Q: What surface does this minibinder cover on its target, an MmcQ/YjbR family DNA-binding protein from Eubacteriales?

Target: MKYEWLDEYLLSLPGAEKDYKPEWAWFRYMIRGKLFAAVCSPRGMKDAAYNGHDLVNLKCGPAEAELLRAQHPEILPGFYCDKRLWIACLLDGALPDRVLRDLCANSHRLVLEKLPKYVQREILGE

Starting binder: QDVYEAMYDTAGRLGANMTSEDIEDMVKDSGITLAEYQELEDAVEAGDTAKQERLVRKWLRRYRRKQRRAAQ

A model of the two together, with the target as the first chain:
């Protein structure tokens, strides 16, 4: 995988916890049980575009997801996620580190802001 | 049709009052396997409404059971 910093960065985000979902072969990154990133390596899938790549699923705004996919061939619709709200970033492409880092932070923000306000304050240490 | 939209529509036909977030939680948290998801995907592509209802009903039961445990 090209982005060796990815796991450490995702875990550095406030409230982030990691587990493994064997039913999907996903490494999940969650805030209070809500997914904000999932890393996997699909094989044998019906849609061959995902096969043979490590990828990260990230939550994204619908309009931004459309723009990102138009601009970056390595950004696909979310892998077994709601394709209006999630993108899949292939981890063997040319996506700049800064762009991927910002997408990770934005996914975390989108998930965090949906939590009750008092939970958000707890996570942020406020 | 997107599989998540189909799940939302199917749950509504089954009388479940599920938000889009509830559907997302159901898929990601209730032990649905990738093979099960793919089975629904195939049913959606085929327009097989009866199979969609059978699968989603099963998943709703699994989800509700998980929610009862979380409420302990």
């Amino acid at each position: 995988m090209k982005y060796e910093w990815l796991d450490e960065y995702l875990l550095s985000l406030p409230g982030a916890e990691k587990d493994y979902k064997p039913e999907w072969a996903w490494f999940r990154y969650m805030i209070r049980g809500k997914l904000f990133a999932a890393v996997c390596s699909p094989r044998g899938m019906k849609d061959a575009a995902y096969n043979g790549h490590d990828l990260v699923n990230l939550k994204c705004g619908p309009a931004e997801a459309e723009l990102l996919r138009a601009q970056h061939p390595e950004i696909l619709p979310g892998f077994y996620c709601d394709k209006r709200l999630w993108i899949a970033c292939l981890l063997d492409g040319a996506l700049p580190d800064r762009v991927l880092r910002d997408l990770c932070a934005n996914s975390h923000r989108l998930v965090l802001e949906k939590l009750p306000k008092y939970v958000q304050r707890e996570i942020l240490g406020e | 049709q997107d599989v998540y939209e189909a799940m939302y529509d199917t749950a509504g036909r089954l009388g479940a009052n599920m938000t889009s977030e509830d559907i997302e939680d159901m898929v990601k948290d209730s032990g649905i396997t990738l093979a099960e998801y793919q089975e629904l995907e195939d049913a959606v592509e085929a327009g097989d409404t009866a199979k969609q209802e059978r699968l989603v009903r099963k998943w709703l039961r699994r989800y509700r059971r998980k929610q009862r445990r979380a409420a302990q």

A: A patch of strands, loops and helix where the target's aromatic W24, Y80 and W86 lie among basic residues such as K34, K46, K59 and K114. All structures and binding outcomes here are computed, not measured.

Q: The first step changes the binder with E5P and D42N. E5 grazes target R84, and D42 forms a salt bridge with target K46. Is predicted binding lower or higher?

A: Neither; essentially the same, so the starting design remains the incumbent, the best so far. P5 has no lasting contact and N42 only brushes K46, suggesting that this bridge is dispensable.

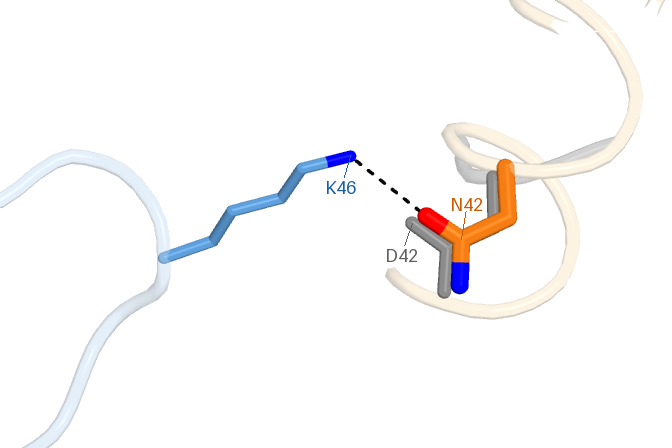
D42N beside target K46, with the old side chain gray, the new one orange and target residues blue. Dashes in these pictures mark polar contacts in a single prediction; the text follows the consensus of the predictions, so the two can differ.

Q: E21 in helix 2 pairs with target K114, and Y37 in helix 3 rests against target W24 and Y80. How do E21D and Y37V alter recognition?

A: Predicted recognition improves, and both changes are kept. D21 bridges target K59 as well as K114, while V37 still touches both rings. Binder S20 and E41 gain hydrogen bonds to target R84 and Y80, though binder Q38 loses its bond to Y80. This step cannot apportion the credit.

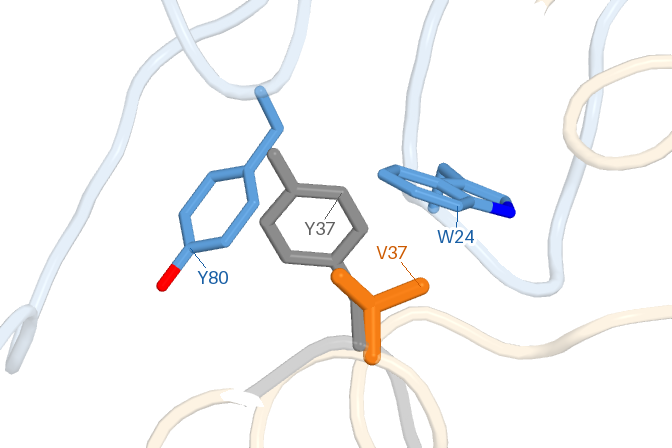
Y37V with target W24 and Y80.

Q: K28 has a backbone hydrogen bond with target K21, and L34 lies against target W24 and Y80. Do K28T and L34Q improve complementarity?

A: No, predicted binding worsens. T28's backbone bond goes to target R28 instead. Q34 reaches both rings, but a polar amide may suit them less than leucine does.

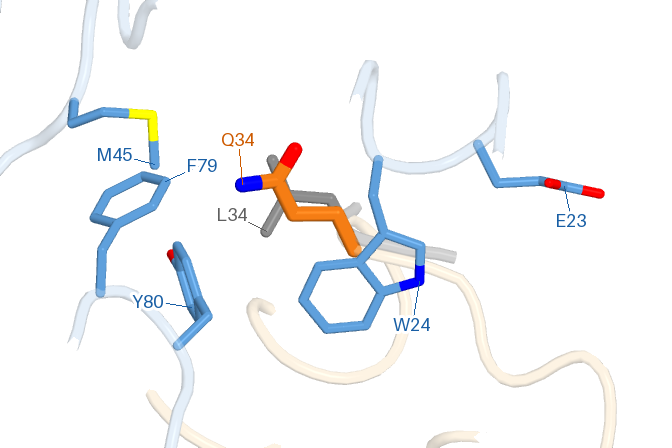
L34Q among target E23, W24, M45, F79 and Y80.

Q: Y4 in helix 1 hydrogen-bonds to the backbone of target Y80 and nestles against Y80, C81 and D82. Is the Y4R variant stronger or weaker than the incumbent?

A: Much weaker in the prediction, with no reliable placement on the target. Flexible, charged arginine probably cannot replace a flat ring with a well-placed hydroxyl.

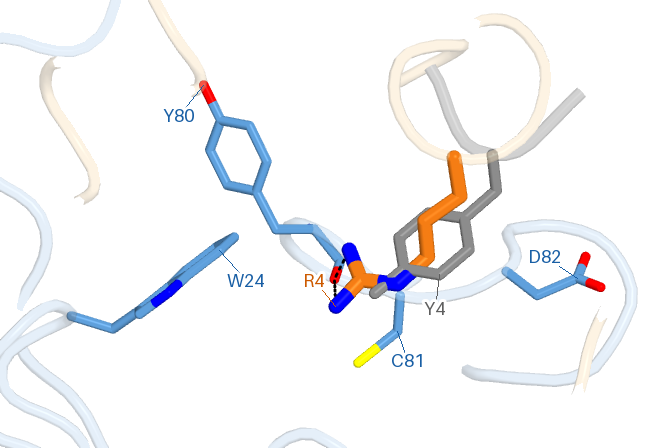
Y4R with target W24, Y80, C81 and D82.

Q: Now take D2V with Y4V. D2 touches target K83 near the like-charged D82, and Y4 lies along that same loop. Which binds more tightly, variant or incumbent?

A: The incumbent, by a wide predicted margin. The variant finds no settled position. Losing tyrosine is the likely cause, though D2V may contribute.

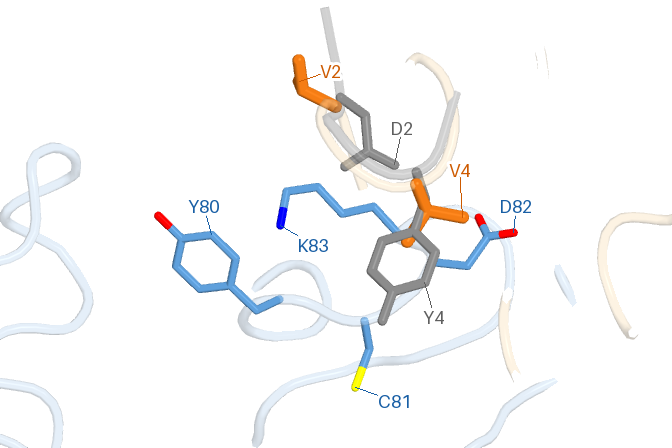
Y4V and D2V laid onto the earlier design's pose, with target Y80, C81, D82 and K83.

Q: I need a binder at least as good as the incumbent. D2 touches target K83, and V27 touches target W24. Does D2S with V27L clear that bar?

A: No, it is predicted to fall short. L27 adds a backbone bond with W24, but S2 makes no regular contact, binder Y4 loses target Y80, and binder S20 trades target R84 for D82. The new contacts apparently fail to offset the losses.

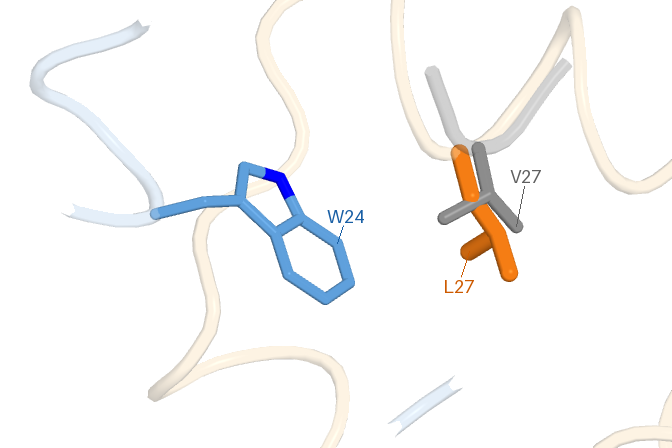
V27L beside target W24.

Q: L34 meets target W24 and Y80. Is predicted binding lower or higher after L34V alone?

A: Far lower. V34 touches target W24 and M45 but misses Y80, and binder S20 loses its bond to target R84. Valine is hydrophobic too, so leucine's length and shape seem to matter.

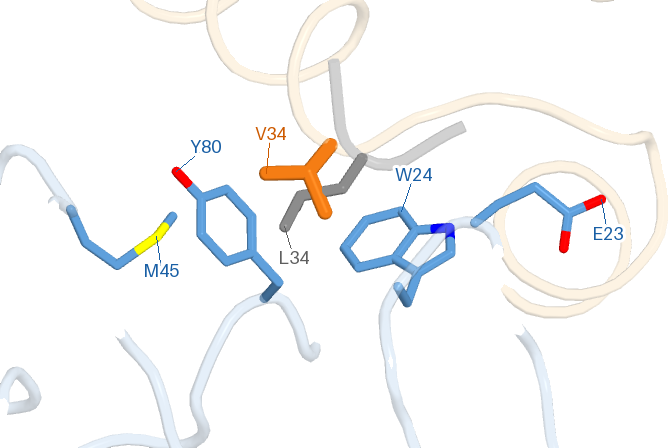
L34V with target E23, W24, M45 and Y80.

Q: I32, in a binder loop, has a backbone bond with target W24, whose ring L34 also touches. How do I32D and L34F alter recognition?

A: Predicted recognition worsens sharply, and no trustworthy complex emerges. Phenylalanine may crowd the site, or aspartate may disturb the loop and repel target E23.

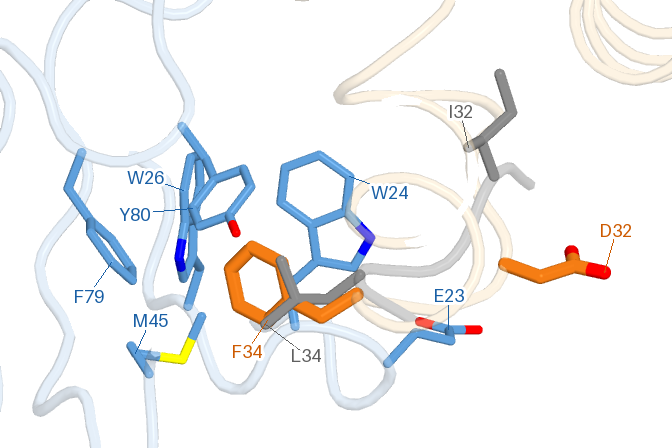
L34F and I32D among target E23, W24, W26, M45, F79 and Y80.

Q: Y4 and E41 both touch and hydrogen-bond to target Y80. Do Y4L and E41W improve complementarity?

A: No, predicted binding is much worse, and the docking is uncertain. Leucine lacks tyrosine's hydroxyl and tryptophan lacks glutamate's carboxylate, so both bonds are probably forfeited.

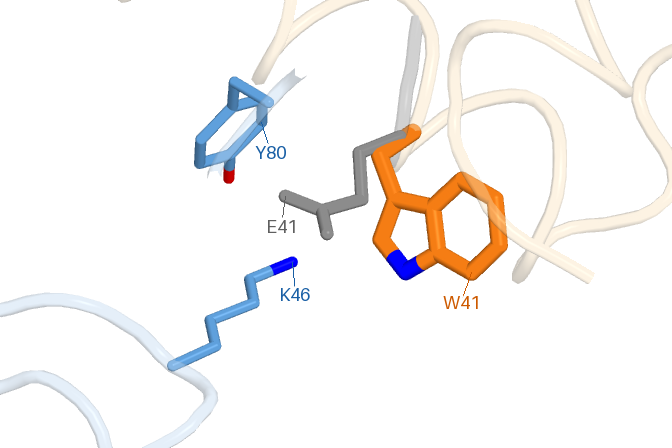
E41W laid onto the earlier design's pose, with target K46 and Y80.

Q: L34 contacts target W24 and Y80, and Q38 leans on Y80. With L34A and Q38M, is the binder stronger or weaker?

A: Far weaker as modelled, without a dependable binding mode. Alanine presumably leaves a gap beside the rings, though methionine's part is unknown.

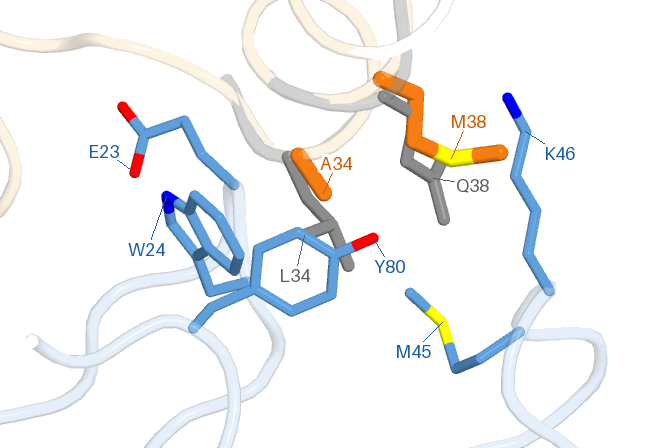
L34A and Q38M with target E23, W24, M45, K46 and Y80.

Q: Compare the incumbent, whose L34 meets both rings and whose D42 bridges target K46, with a variant carrying L34Q and D42L. Which binds more tightly?

A: The incumbent is predicted to, by far. Q34 touches target W24, M45 and Y80, but L42 leaves K46, and binder E41 no longer lies against Y80. Since D42N was tolerated, the lost bridge alone seems an unlikely explanation; glutamine's polarity is again suspect.

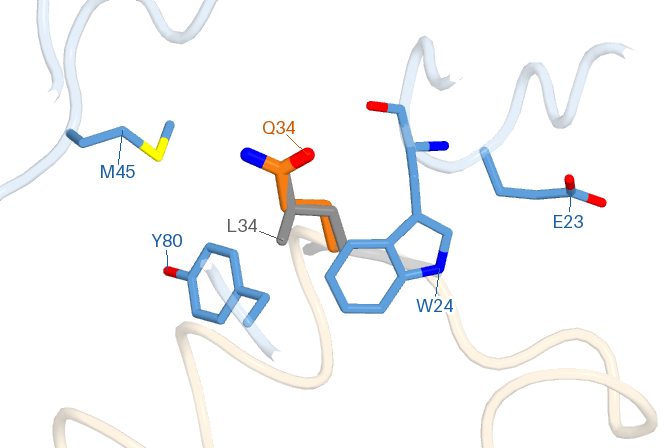
L34Q with target E23, W24, M45 and Y80.

Q: Y4 holds the target's Y80 loop, while binder E24 bridges target K59 and hydrogen-bonds to W86, close to the like-charged D82. Does Y4R with E24K at least match the incumbent?

A: No, it is predicted to fall far short, with no credible arrangement. Lysine could repel K59, but Y4R alone was already very costly, so this says little about E24K.

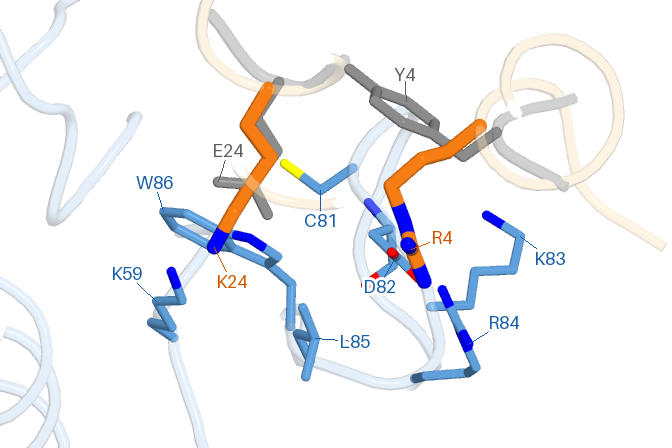
Y4R and E24K laid onto the earlier design's pose, with target K59, C81, D82, K83, R84 and W86.

Q: V3 has no persistent target contact. Is predicted binding lower or higher after V3E?

A: Neither; about the same, and the incumbent stays. E3 touches target Y80 and bridges K83, but an exposed ion pair may barely repay the water it displaces.

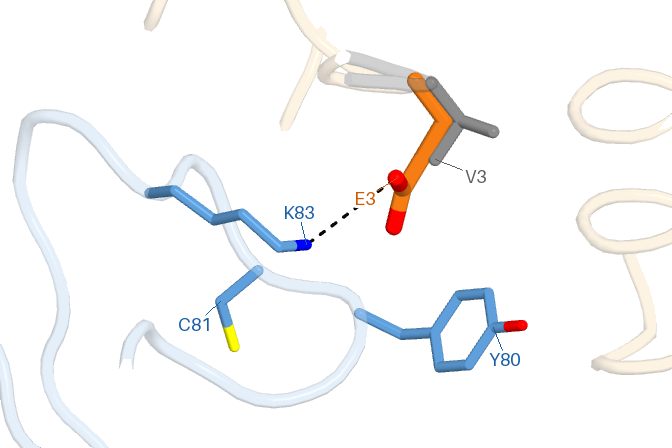
V3E with target Y80, C81 and K83.

Q: V37 sits against target W24 and Y80. How does restoring tyrosine, V37Y, alter recognition?

A: Predicted recognition worsens. Y37 touches both rings and binder Q38 regains its bond to Y80, but binder E41 loses Y80 altogether. Valine seems to help by leaving room for E41.

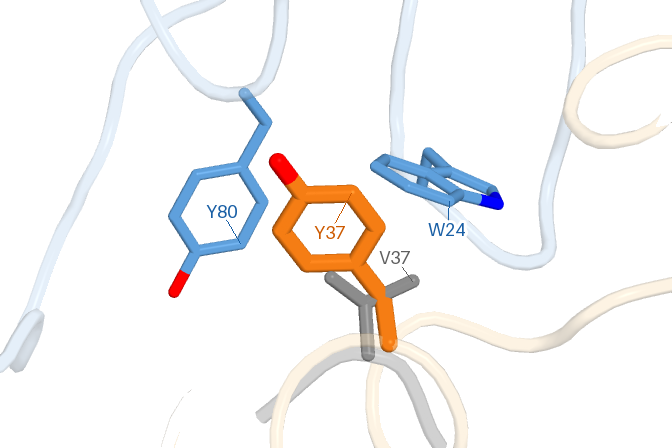
V37Y with target W24 and Y80.

Q: Neither D9 in helix 1 nor W59 in helix 4 stays in touch with the target. Do D9E and W59F improve complementarity?

A: Predicted binding does improve, and both changes join the incumbent. Neither new residue engages the target, so contacts do not explain the gain. An effect on the binder's own fold is possible.

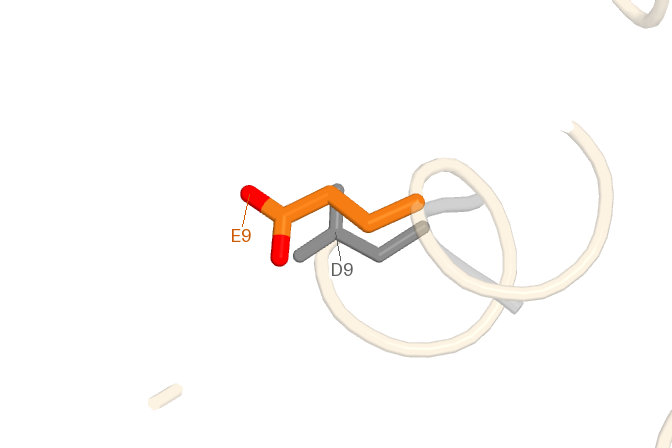
D9E, with no target residue close enough to be drawn.

Q: Y4 still lies along target Y80, C81 and D82, bonded to Y80's backbone. Is the Y4H variant stronger or weaker?

A: Much weaker, the prediction says. H4 keeps C81 and D82 but loses Y80, and binder S20 loses its bond to target R84. A smaller ring apparently lacks tyrosine's reach.

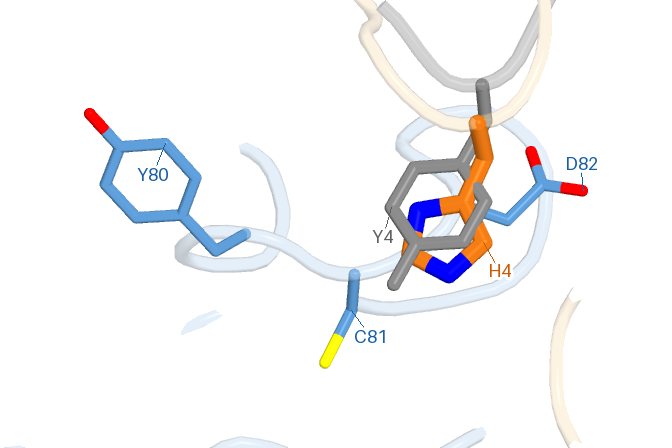
Y4H with target Y80, C81 and D82.

Q: K28 now only skims target K21, R28 and L35. Which binds more tightly, the K28N variant or the incumbent?

A: The K28N variant is predicted to, and becomes the incumbent. N28 makes backbone hydrogen bonds with target K21 and R28, binder V27 gains one with K21, and binder D21 recovers its bridge to target K59. Removing a positive charge may let helix 2 settle against this basic patch.

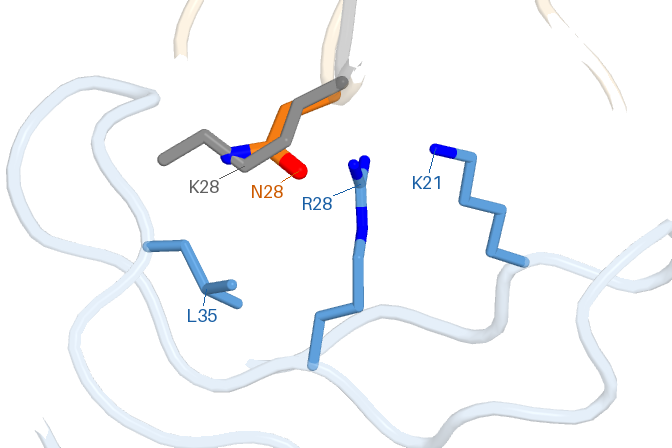
K28N with target K21, R28 and L35.

Q: Which design is best overall?

A: The one carrying D9E, E21D, K28N, Y37V and W59F. It is predicted to bind far better than the start, with a confidently modelled interface.

Final binder: QDVYEAMYETAGRLGANMTSDDIEDMVNDSGITLAEVQELEDAVEAGDTAKQERLVRKFLRRYRRKQRRAAQ

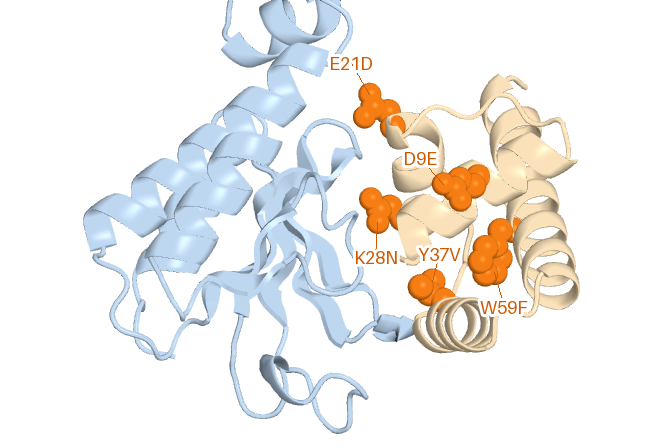
The final complex, target pale blue and binder pale orange, with side chains that differ from the start as orange spheres.

Q: What does this target want from a binder?

A: The predictions favor tyrosine at binder position 4, reaching the backbone of target Y80, and leucine at 34, against target W24 and Y80. Every variant replacing either fares worse. They also favor compact valine at 37, leaving E41 room to bond with Y80, and neutral asparagine at 28, beside target K21 and R28.

Around these, binder D21 pairs with target K59 and K114, E24 with K59, D25 with K34, and D42 and E45 with K46, though no step isolates their individual worth. The predictions argue against arginine or a smaller side chain at 4, a shorter or polar one at 34, and tyrosine's bulk at 37. An extra salt bridge at the rim brings no clear predicted gain.